The target is the protein HipA, or the portion of it shown here. Its site is a mostly helical surface, rich in charged side chains, with a short loop running through it. The binder is an antibody Fv.

Target sequence: MNMPNELNTRSERVVEEIRAEMARQQITVDALSEQSGIPISTLRRSVKGHRPFTINELFVITRLLDTTVVKIIQRTEDRLAA

Starting design: VH: QVQLQESGPGLVKPSETLSLTCTVSGGSINNSDYNWGWIRQPPGKGLEWIGSITSEEKTFYNPSLKSRVTISVDTSKNQFSLKMNSMTAADTAVYYCAREEIKELIDLGGMYVNLIDYWGQGTLVTVSS VL: QSALTQPPSVSGAPGQRVAISCTGSSADVDPSEFAHWYQQLPRTAPKLLIYGNKVRPSGVPDRFSGSQSGTSASLVITGLQPEDEADYFCQSLASNPRSQVFGTGTKVTVL

This is the structural model for those sequences.
């Protein structure tokens, strides 16, 4: 039984959607760190799911990805319903 | 099975505009799991990425070509297109359309990548008077 | 000139091992973070061979493998076969501006 996957699936799915959007937008972690001002080591941990994004970080990151926090959450909910 | 087919003229005169269309069959172009790209290869030379477009119509272009390239989609025809202005002999190449999959690397920490999973057959475009 | 450099050619006898490097020439391109490999047989379109530095799609023989080290990616072919004679291209991303970059290409010759 995969207890960690069951305990935090919605938060993990949001981070997965951010990673997918980074790939879709062809943006590297290095570029996102530089443009957001989030230190590279901090951002890498958050993108890998080892550190939660703060709310402020989500707003900055989604704007750099030409999207919104609401849209990312909506896509996450849509994927969970499938 | 997804298939990509390039169509357009094989001969273009110098200074004129190249217009190519890629028809996608076996899958919808309006799908956020995929981007759509154009790549070219001069005869006997390497591959050069021209540009890509997302399902939300955001475009990315090779910086060296950006001033003369436009990529667009027509979802009603399930097609995406390339226009390249001011063609010269240096633009003679095989032009490929491509599907780019947005893919999770589950075994590599859940990283997502953009990879080309399907290529068209390619169409030779010759620039000559 | 491409920001990703590969040797122009490598060769080996059947059964031997060959390796192809893919090295970024600027801070904007680091194939060790992200690289794909494509095989182009003569007179055909390229096809995906390795993605994410290491992952082999279904149908690709296990004699093809990929790795990364420092600022480079590598493709290794063990047990070289005559049908492996082809051009091989790595691909990665440049971050500024956001663009895809193909390597300069390597011709593999089977002796």
């Amino acid at each position: 039984m995969n207890m960690p996957n069951e305990l935090n699936t919605r938060s993990e799915r949001v981070v997965e959607e951010i990673r997918a959007e980074m790939a879709r937008q062809q943006i590297t972690v290095d570029a996102l760190s530089e443009q957001s001002g989030i230190p590279i080591s901090t951002l890498r941990r958050s993108v890998k799911g080892h550190r939660p994004f703060t709310i402020n970080e989500l707003f900055v990151i989604t704007r750099l990805l030409d999207t919104t926090v609401v849209k990312i959450i909506q896509r996450t909910e849509d994927r969970l319903a499938a | 099975q997804v298939q990509l087919q390039e169509s357009g003229p094989g001969l273009v005169k110098p200074s004129e505009t190249l217009s190519l269309t890629c028809t996608v069959s076996g899958g919808s172009i309006n799908n956020s799991d995929y981007n759509w790209g154009w790549i070219r290869q001069p005869p006997g030379k390497g591959l050069e990425w021209i540009g890509s477009i997302t399902s939300e119509e955001k475009t990315f272009y090779n910086p060296s070509l950006k001033s003369r390239v436009t990529i667009s989609v027509d979802t009603s025809k399930n097609q995406f297109s390339l226009k390249m202005n001011s063609m010269t002999a240096a633009d003679t190449a095989v032009y490929y359309c491509a599907r780019e999959e947005i893919k999770e690397l589950i075994d590599l920490g859940g990283m997502y990548v953009n990879l080309i999973d399907y290529w068209g057959q390619g169409t030779l475009v010759t620039v000559s008077s | 000139q491409s920001a990703l450099t590969q040797p122009p050619s490598v060769s080996g006898a059947p059964g031997q091992r060959v390796a192809i490097s893919c090295t970024g020439s600027s801070a904007d391109v680091d194939p060790s973070e992200f690289a794909h490999w494509y095989q182009q047989l003569p007179r055909t379109a390229p096809k995906l061979l390795i993605y994410g530095n290491k992952v082999r799609p279904s149908g690709v023989p296990d004699r093809f493998s990929g790795s990364q080290s420092g600022t480079s990616a590598s493709l290794v072919i063990t047990g070289l076969q005559p049908e492996d004679e082809a051009d091989y291209f790595c691909q990665s991303l440049a971050s500024n501006p956001r663009s895809q970059v193909f390597g300069t290409g390597t011709k593999v010759t089977v002796l």

Residues are numbered sequentially along each chain, not by an antibody scheme. All structures and binding changes here come from computed predictions of each variant's interface, not from measurements.

What does heavy-chain Asn35Asp do to the starting design? It is predicted to impair binding severely. Asn35, in CDR-H1, hydrogen-bonds to the backbone of target Arg24. Aspartate cannot donate such a bond, which may be the problem, but the variant cannot be placed reliably enough to tell. The starting design remains the current lead.

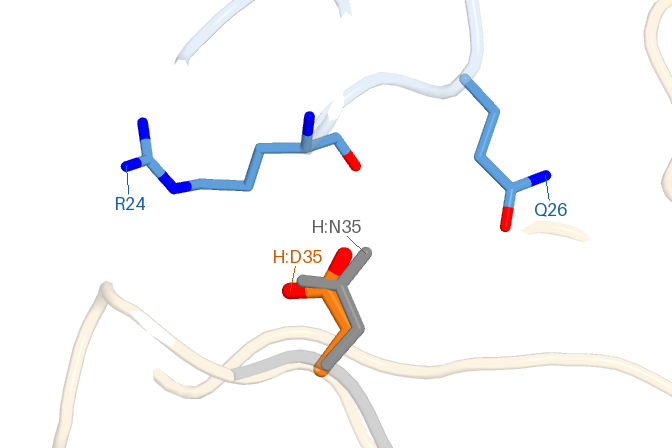
Heavy-chain Asn35Asp is overlaid on the earlier pose, with the old side chain gray, the new one orange, and target Arg24 and Gln26 blue. These views use one predicted model apiece and draw its polar contacts as dashes; the text goes by what most predictions agree on, which may be fewer bonds.

How does heavy-chain Ser52Asp/Asn114Ile fare together with light-chain Arg98Tyr? This variant is expected to be a far weaker binder and is dropped. Ser52 and Asn114 only graze the target, whereas Arg98, in CDR-L3, lies against target Gln26 and Ile27 and hydrogen-bonds to the backbones of Gln25 and Leu64. Losing that arginine is a plausible cause, but the new pose is uncertain and no mutation is isolated.

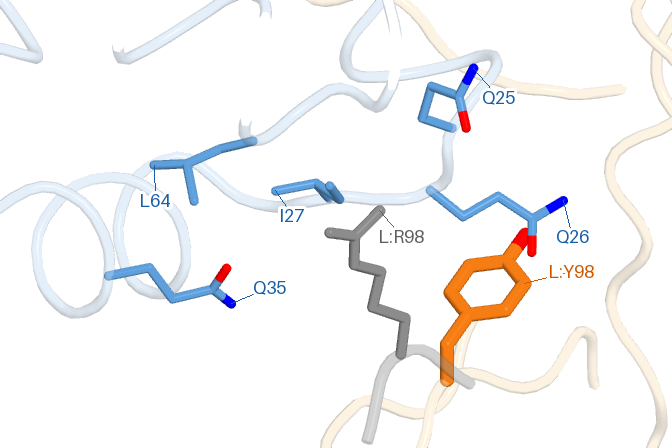
Light-chain Arg98Tyr is shown with target Gln25, Gln26, Ile27, Gln35 and Leu64.

What follows from reversing a CDR-H3 charge with heavy-chain Glu104Arg? The mutation is predicted to improve binding. The glutamate sits near target Glu16, while the arginine packs against it and forms a salt bridge. Turning repulsion into attraction probably outweighs the nearness of target Arg19. Light-chain Ser95 also gains a hydrogen bond to target Thr28, and this variant becomes the current lead.

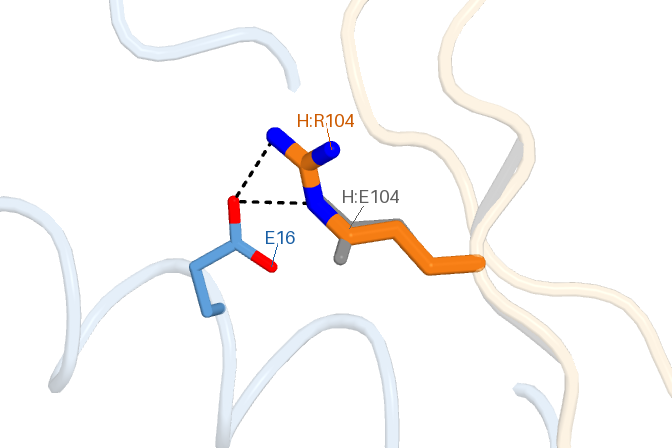
Heavy-chain Glu104Arg is shown with target Glu16.

What about light-chain Ser32Asp, in CDR-L1? The result is expected to be a stronger binder. The serine has no lasting contact, but the aspartate rests against target Arg44 in a salt bridge. This pairing seems to more than repay losses elsewhere, including a bridge from heavy-chain Asp33 to target Arg79. The mutation is carried forward.

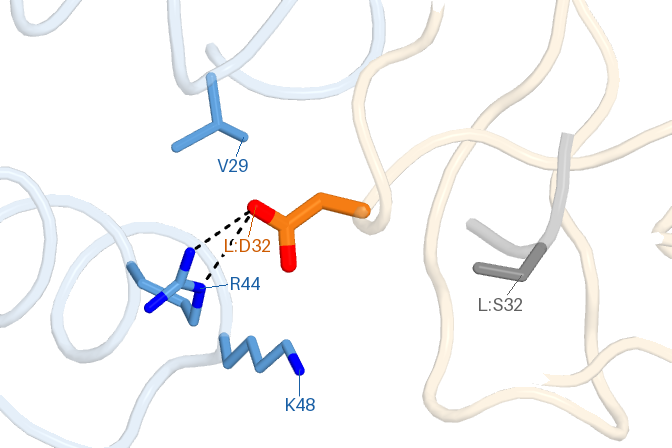
Light-chain Ser32Asp appears with target Val29, Arg44 and Lys48, the old binder overlaid on the new pose.

How does the same loop take light-chain Asp30Asn/Pro31Ile/Glu33Thr? This step is predicted to impair binding and is not kept. Light-chain Asp30 and Glu33 both pack against target Thr28, and the former hydrogen-bonds to the backbone of target Asp30. Afterwards Asn30 only brushes Thr28, while Ile31 and Thr33 make no stable contact. Light-chain Asp32 also loses its bridge to target Arg44, suggesting that the whole loop sits less well.

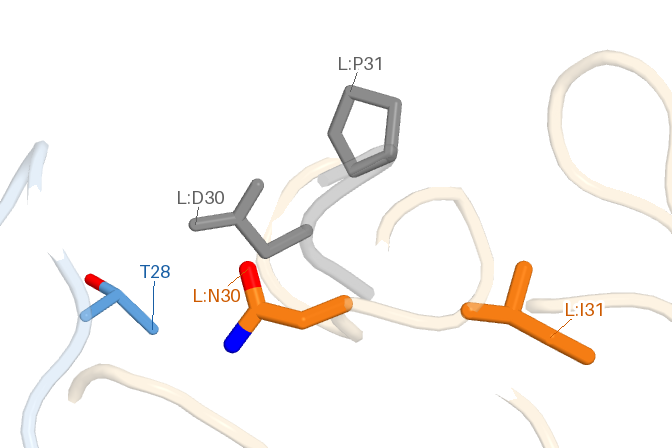
Light-chain Asp30Asn/Pro31Ile appears with target Thr28, the old binder overlaid on the new pose.

What happens with light-chain Gln100Leu, in CDR-L3? A weaker binder is expected, so the glutamine stays. Both side chains pack against target Gln26, but leucine cannot hydrogen-bond to it. That bond appears to matter, even though heavy-chain Ser52 picks up its own bond to Gln26.

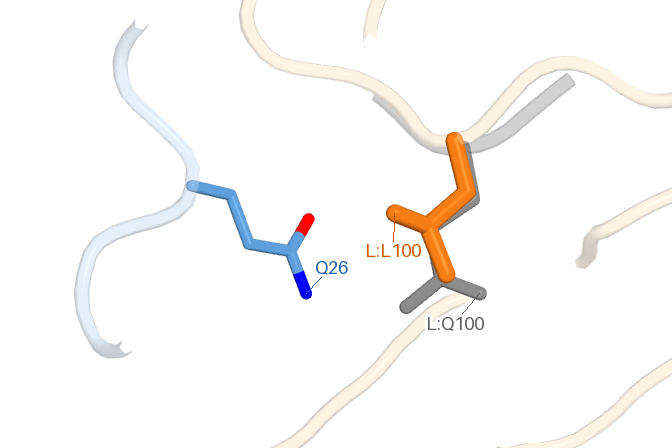
Light-chain Gln100Leu is shown with target Gln26.

Where does heavy-chain Ser32Gln/Phe60Thr/Gly110Ala take the design? Predicted binding is about the same, and the current lead stands. Positions 32 and 110 keep their backbone hydrogen bonds to target Arg24 and Arg19, respectively. Thr60 gives up most of the ring's packing against target Gln25 and Gln26, while Ala110 adds packing against target Glu16. Gains and losses may cancel.

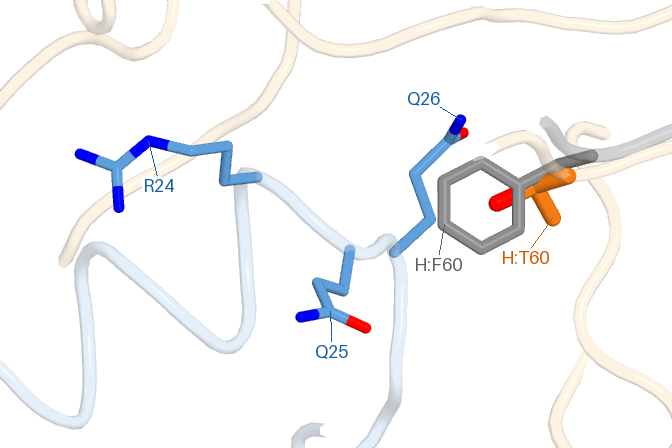
Heavy-chain Phe60Thr is shown with target Arg24, Gln25 and Gln26.

What is the effect of heavy-chain Ser52Asp/Arg104Lys/Gly109Ala? The combination is predicted to impair binding and is set aside. Lys104 keeps the salt bridge to target Glu16 but loses arginine's packing. Asp52 gains a hydrogen bond to target Gln26, and Ala109, like the glycine, hardly meets target Arg19. The lost packing or the cost of burying a charge at 52 could be responsible, but this step cannot separate them.

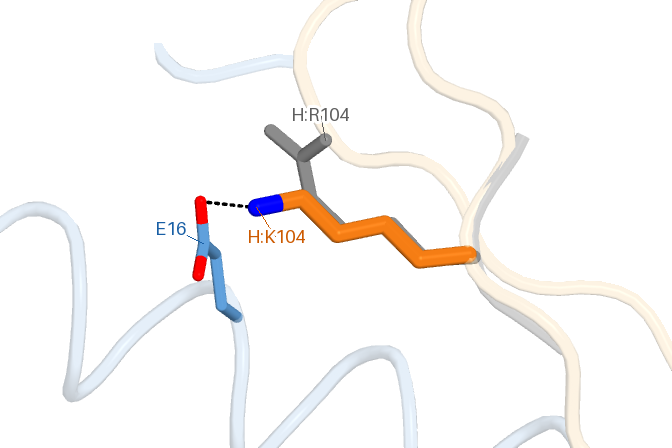
Heavy-chain Arg104Lys is shown with target Glu16.

What comes of removing a hydroxyl with heavy-chain Tyr112Phe? Binding is predicted to hold steady. Either ring lies against target Glu16, Arg19 and Ala20, so the hydroxyl seems dispensable at this CDR-H3 position. The current lead keeps its tyrosine.

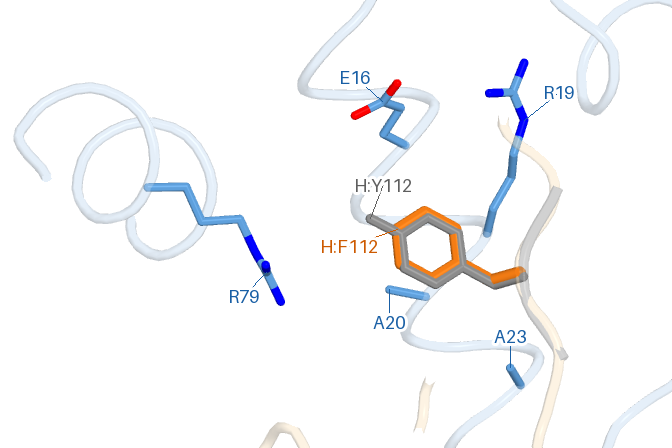
Heavy-chain Tyr112Phe is shown with target Glu16, Arg19, Ala20, Ala23 and Arg79.

How does heavy-chain Ser32Arg fare with light-chain Asp30Asn/Pro97Val? This variant is expected to be a stronger binder and becomes the current lead. Arg32, in CDR-H1, keeps the backbone bond to target Arg24, forms a salt bridge with target Glu21, and packs against target Arg24 and Arg75 despite their like charge. In the light chain, Asn30 loses the aspartate's packing and hydrogen bond, and Val97 just reaches target Gln26. The arginine's contacts offer an explanation, though the gain can only be assigned to the set.

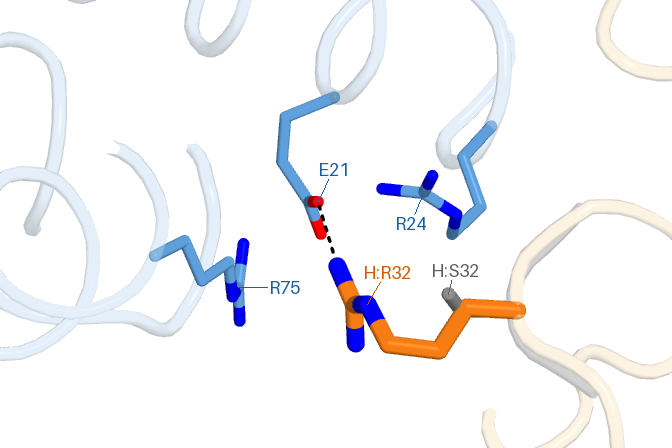
Heavy-chain Ser32Arg is shown with target Glu21, Arg24 and Arg75.

What does light-chain Ser99Ala do? It leaves predicted binding essentially unchanged and is not adopted. Serine and alanine alike only skim target Gln26, so this CDR-L3 hydroxyl probably contributes little.

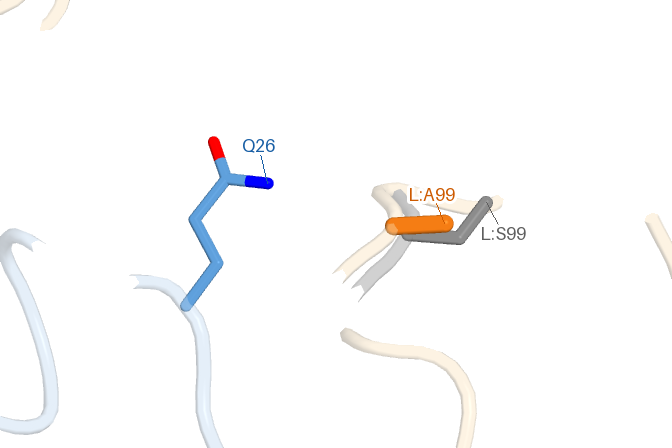
Light-chain Ser99Ala is shown with target Gln26.

How does CDR-H3 respond to heavy-chain Ile102Gln? The mutation is predicted to impair binding, so isoleucine stays. Ile102 covers target Ala20, Ala23 and Arg24, whereas glutamine loses the contact with Ala20. These alanines form a small nonpolar patch on the helix, which likely suits a branched hydrocarbon better than an amide.

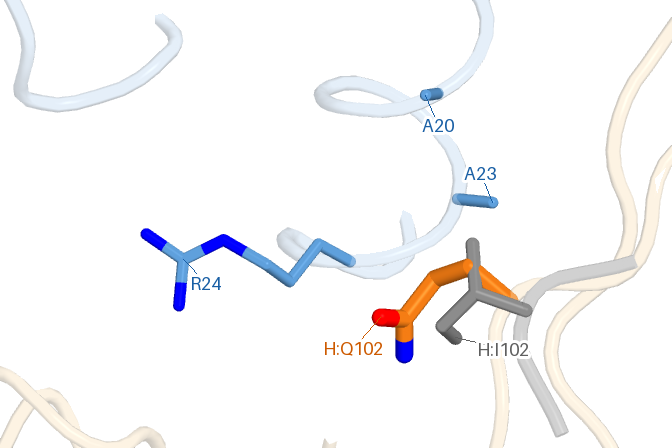
Heavy-chain Ile102Gln is shown with target Ala20, Ala23 and Arg24.

What if light-chain Asp28Asn removes a charge from CDR-L1? The variant is expected to bind about as well as the current lead, which is retained. Neither side chain stays in contact with the target.

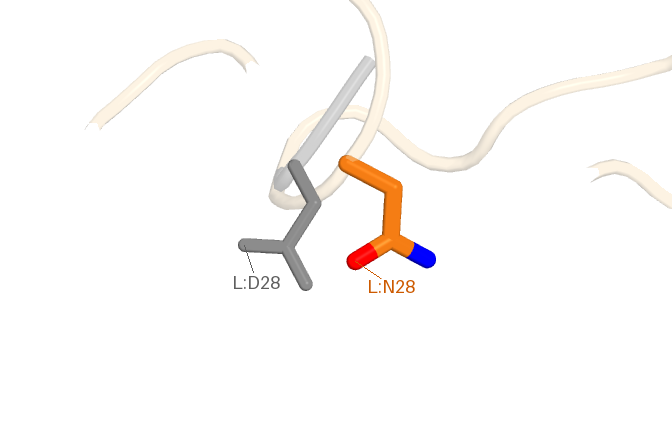
Light-chain Asp28Asn is shown in close-up.

And light-chain Pro57Ala, in CDR-L2? No real change in binding is predicted, and the proline stays. Neither residue engages the target consistently, which fits that result.

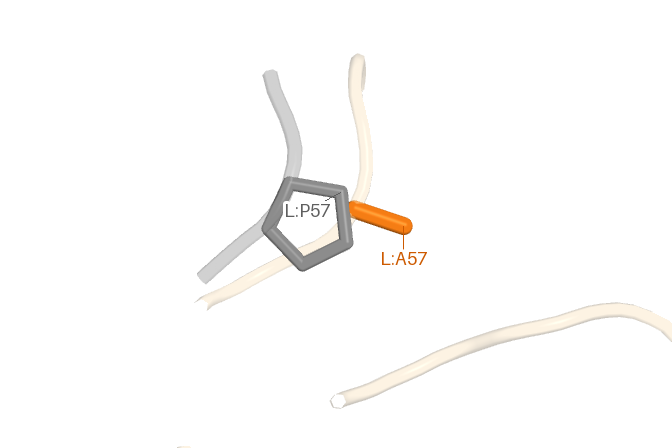
Light-chain Pro57Ala is shown in close-up.

What does heavy-chain Gly110Arg bring? Predicted binding stays about level, and the mutation is not kept. Arg110 preserves the backbone bond to target Arg19 and adds packing and a salt bridge with target Glu16. However, it approaches the positive target Arg13, and heavy-chain Arg104 loses its own packing against Glu16. The arginines may be competing for the same partner.

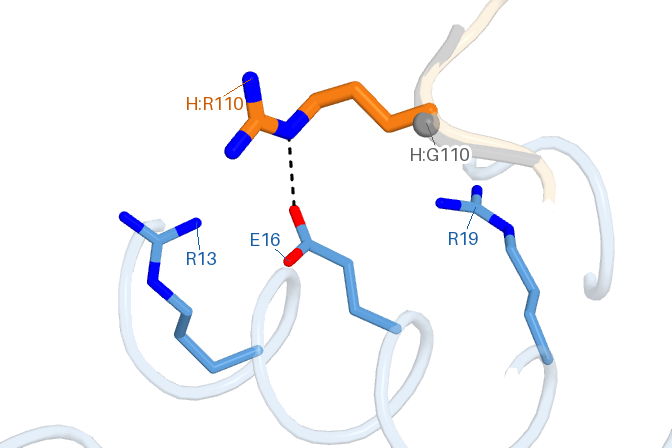
Heavy-chain Gly110Arg is shown with target Arg13, Glu16 and Arg19.

The best design overall carries heavy-chain Ser32Arg/Glu104Arg and light-chain Asp30Asn/Ser32Asp/Pro97Val, and is expected to be a far stronger binder than the starting design.

Final design: VH: QVQLQESGPGLVKPSETLSLTCTVSGGSINNRDYNWGWIRQPPGKGLEWIGSITSEEKTFYNPSLKSRVTISVDTSKNQFSLKMNSMTAADTAVYYCAREEIKRLIDLGGMYVNLIDYWGQGTLVTVSS VL: QSALTQPPSVSGAPGQRVAISCTGSSADVNPDEFAHWYQQLPRTAPKLLIYGNKVRPSGVPDRFSGSQSGTSASLVITGLQPEDEADYFCQSLASNVRSQVFGTGTKVTVL

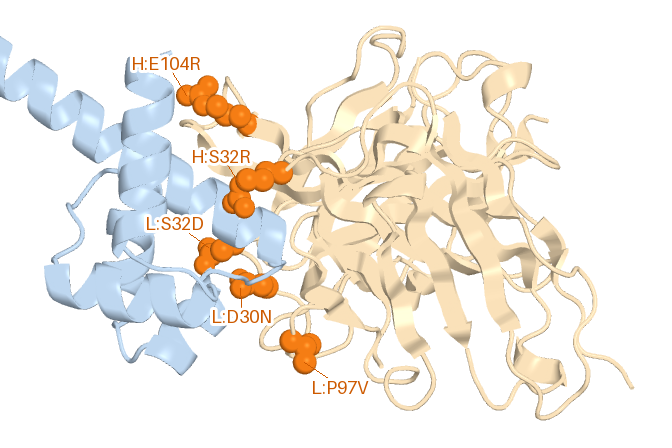
The final complex shows the target in pale blue and the binder in pale orange, with side chains that differ from the start as orange spheres.

Against this target, the predictions favor complementary charges around a core of packing and hydrogen bonds. The clearest cases are arginine at heavy-chain 104, facing target Glu16, and aspartate at light-chain 32, facing target Arg44. Arginine at heavy-chain 32, facing target Glu21, fits the pattern, although it is only tested alongside other mutations.

Over the helix around target Ala20, the favored side chains are nonpolar at heavy-chain 102 and aromatic at heavy-chain 112, where tyrosine and phenylalanine serve alike. Along target Arg24 to Ile27, the predictions favor keeping hydrogen-bond donors: heavy-chain Asn35, light-chain Gln100 and, less certainly, light-chain Arg98.

They argue against an acid at heavy-chain 35 or 104, and possibly 52, against a polar replacement for heavy-chain Ile102, and against CDR-L1 changes that loosen its hold on both target Thr28 and Arg44. Little is expected from mutations away from the interface, or from giving target Glu16 another positive partner once it is paired.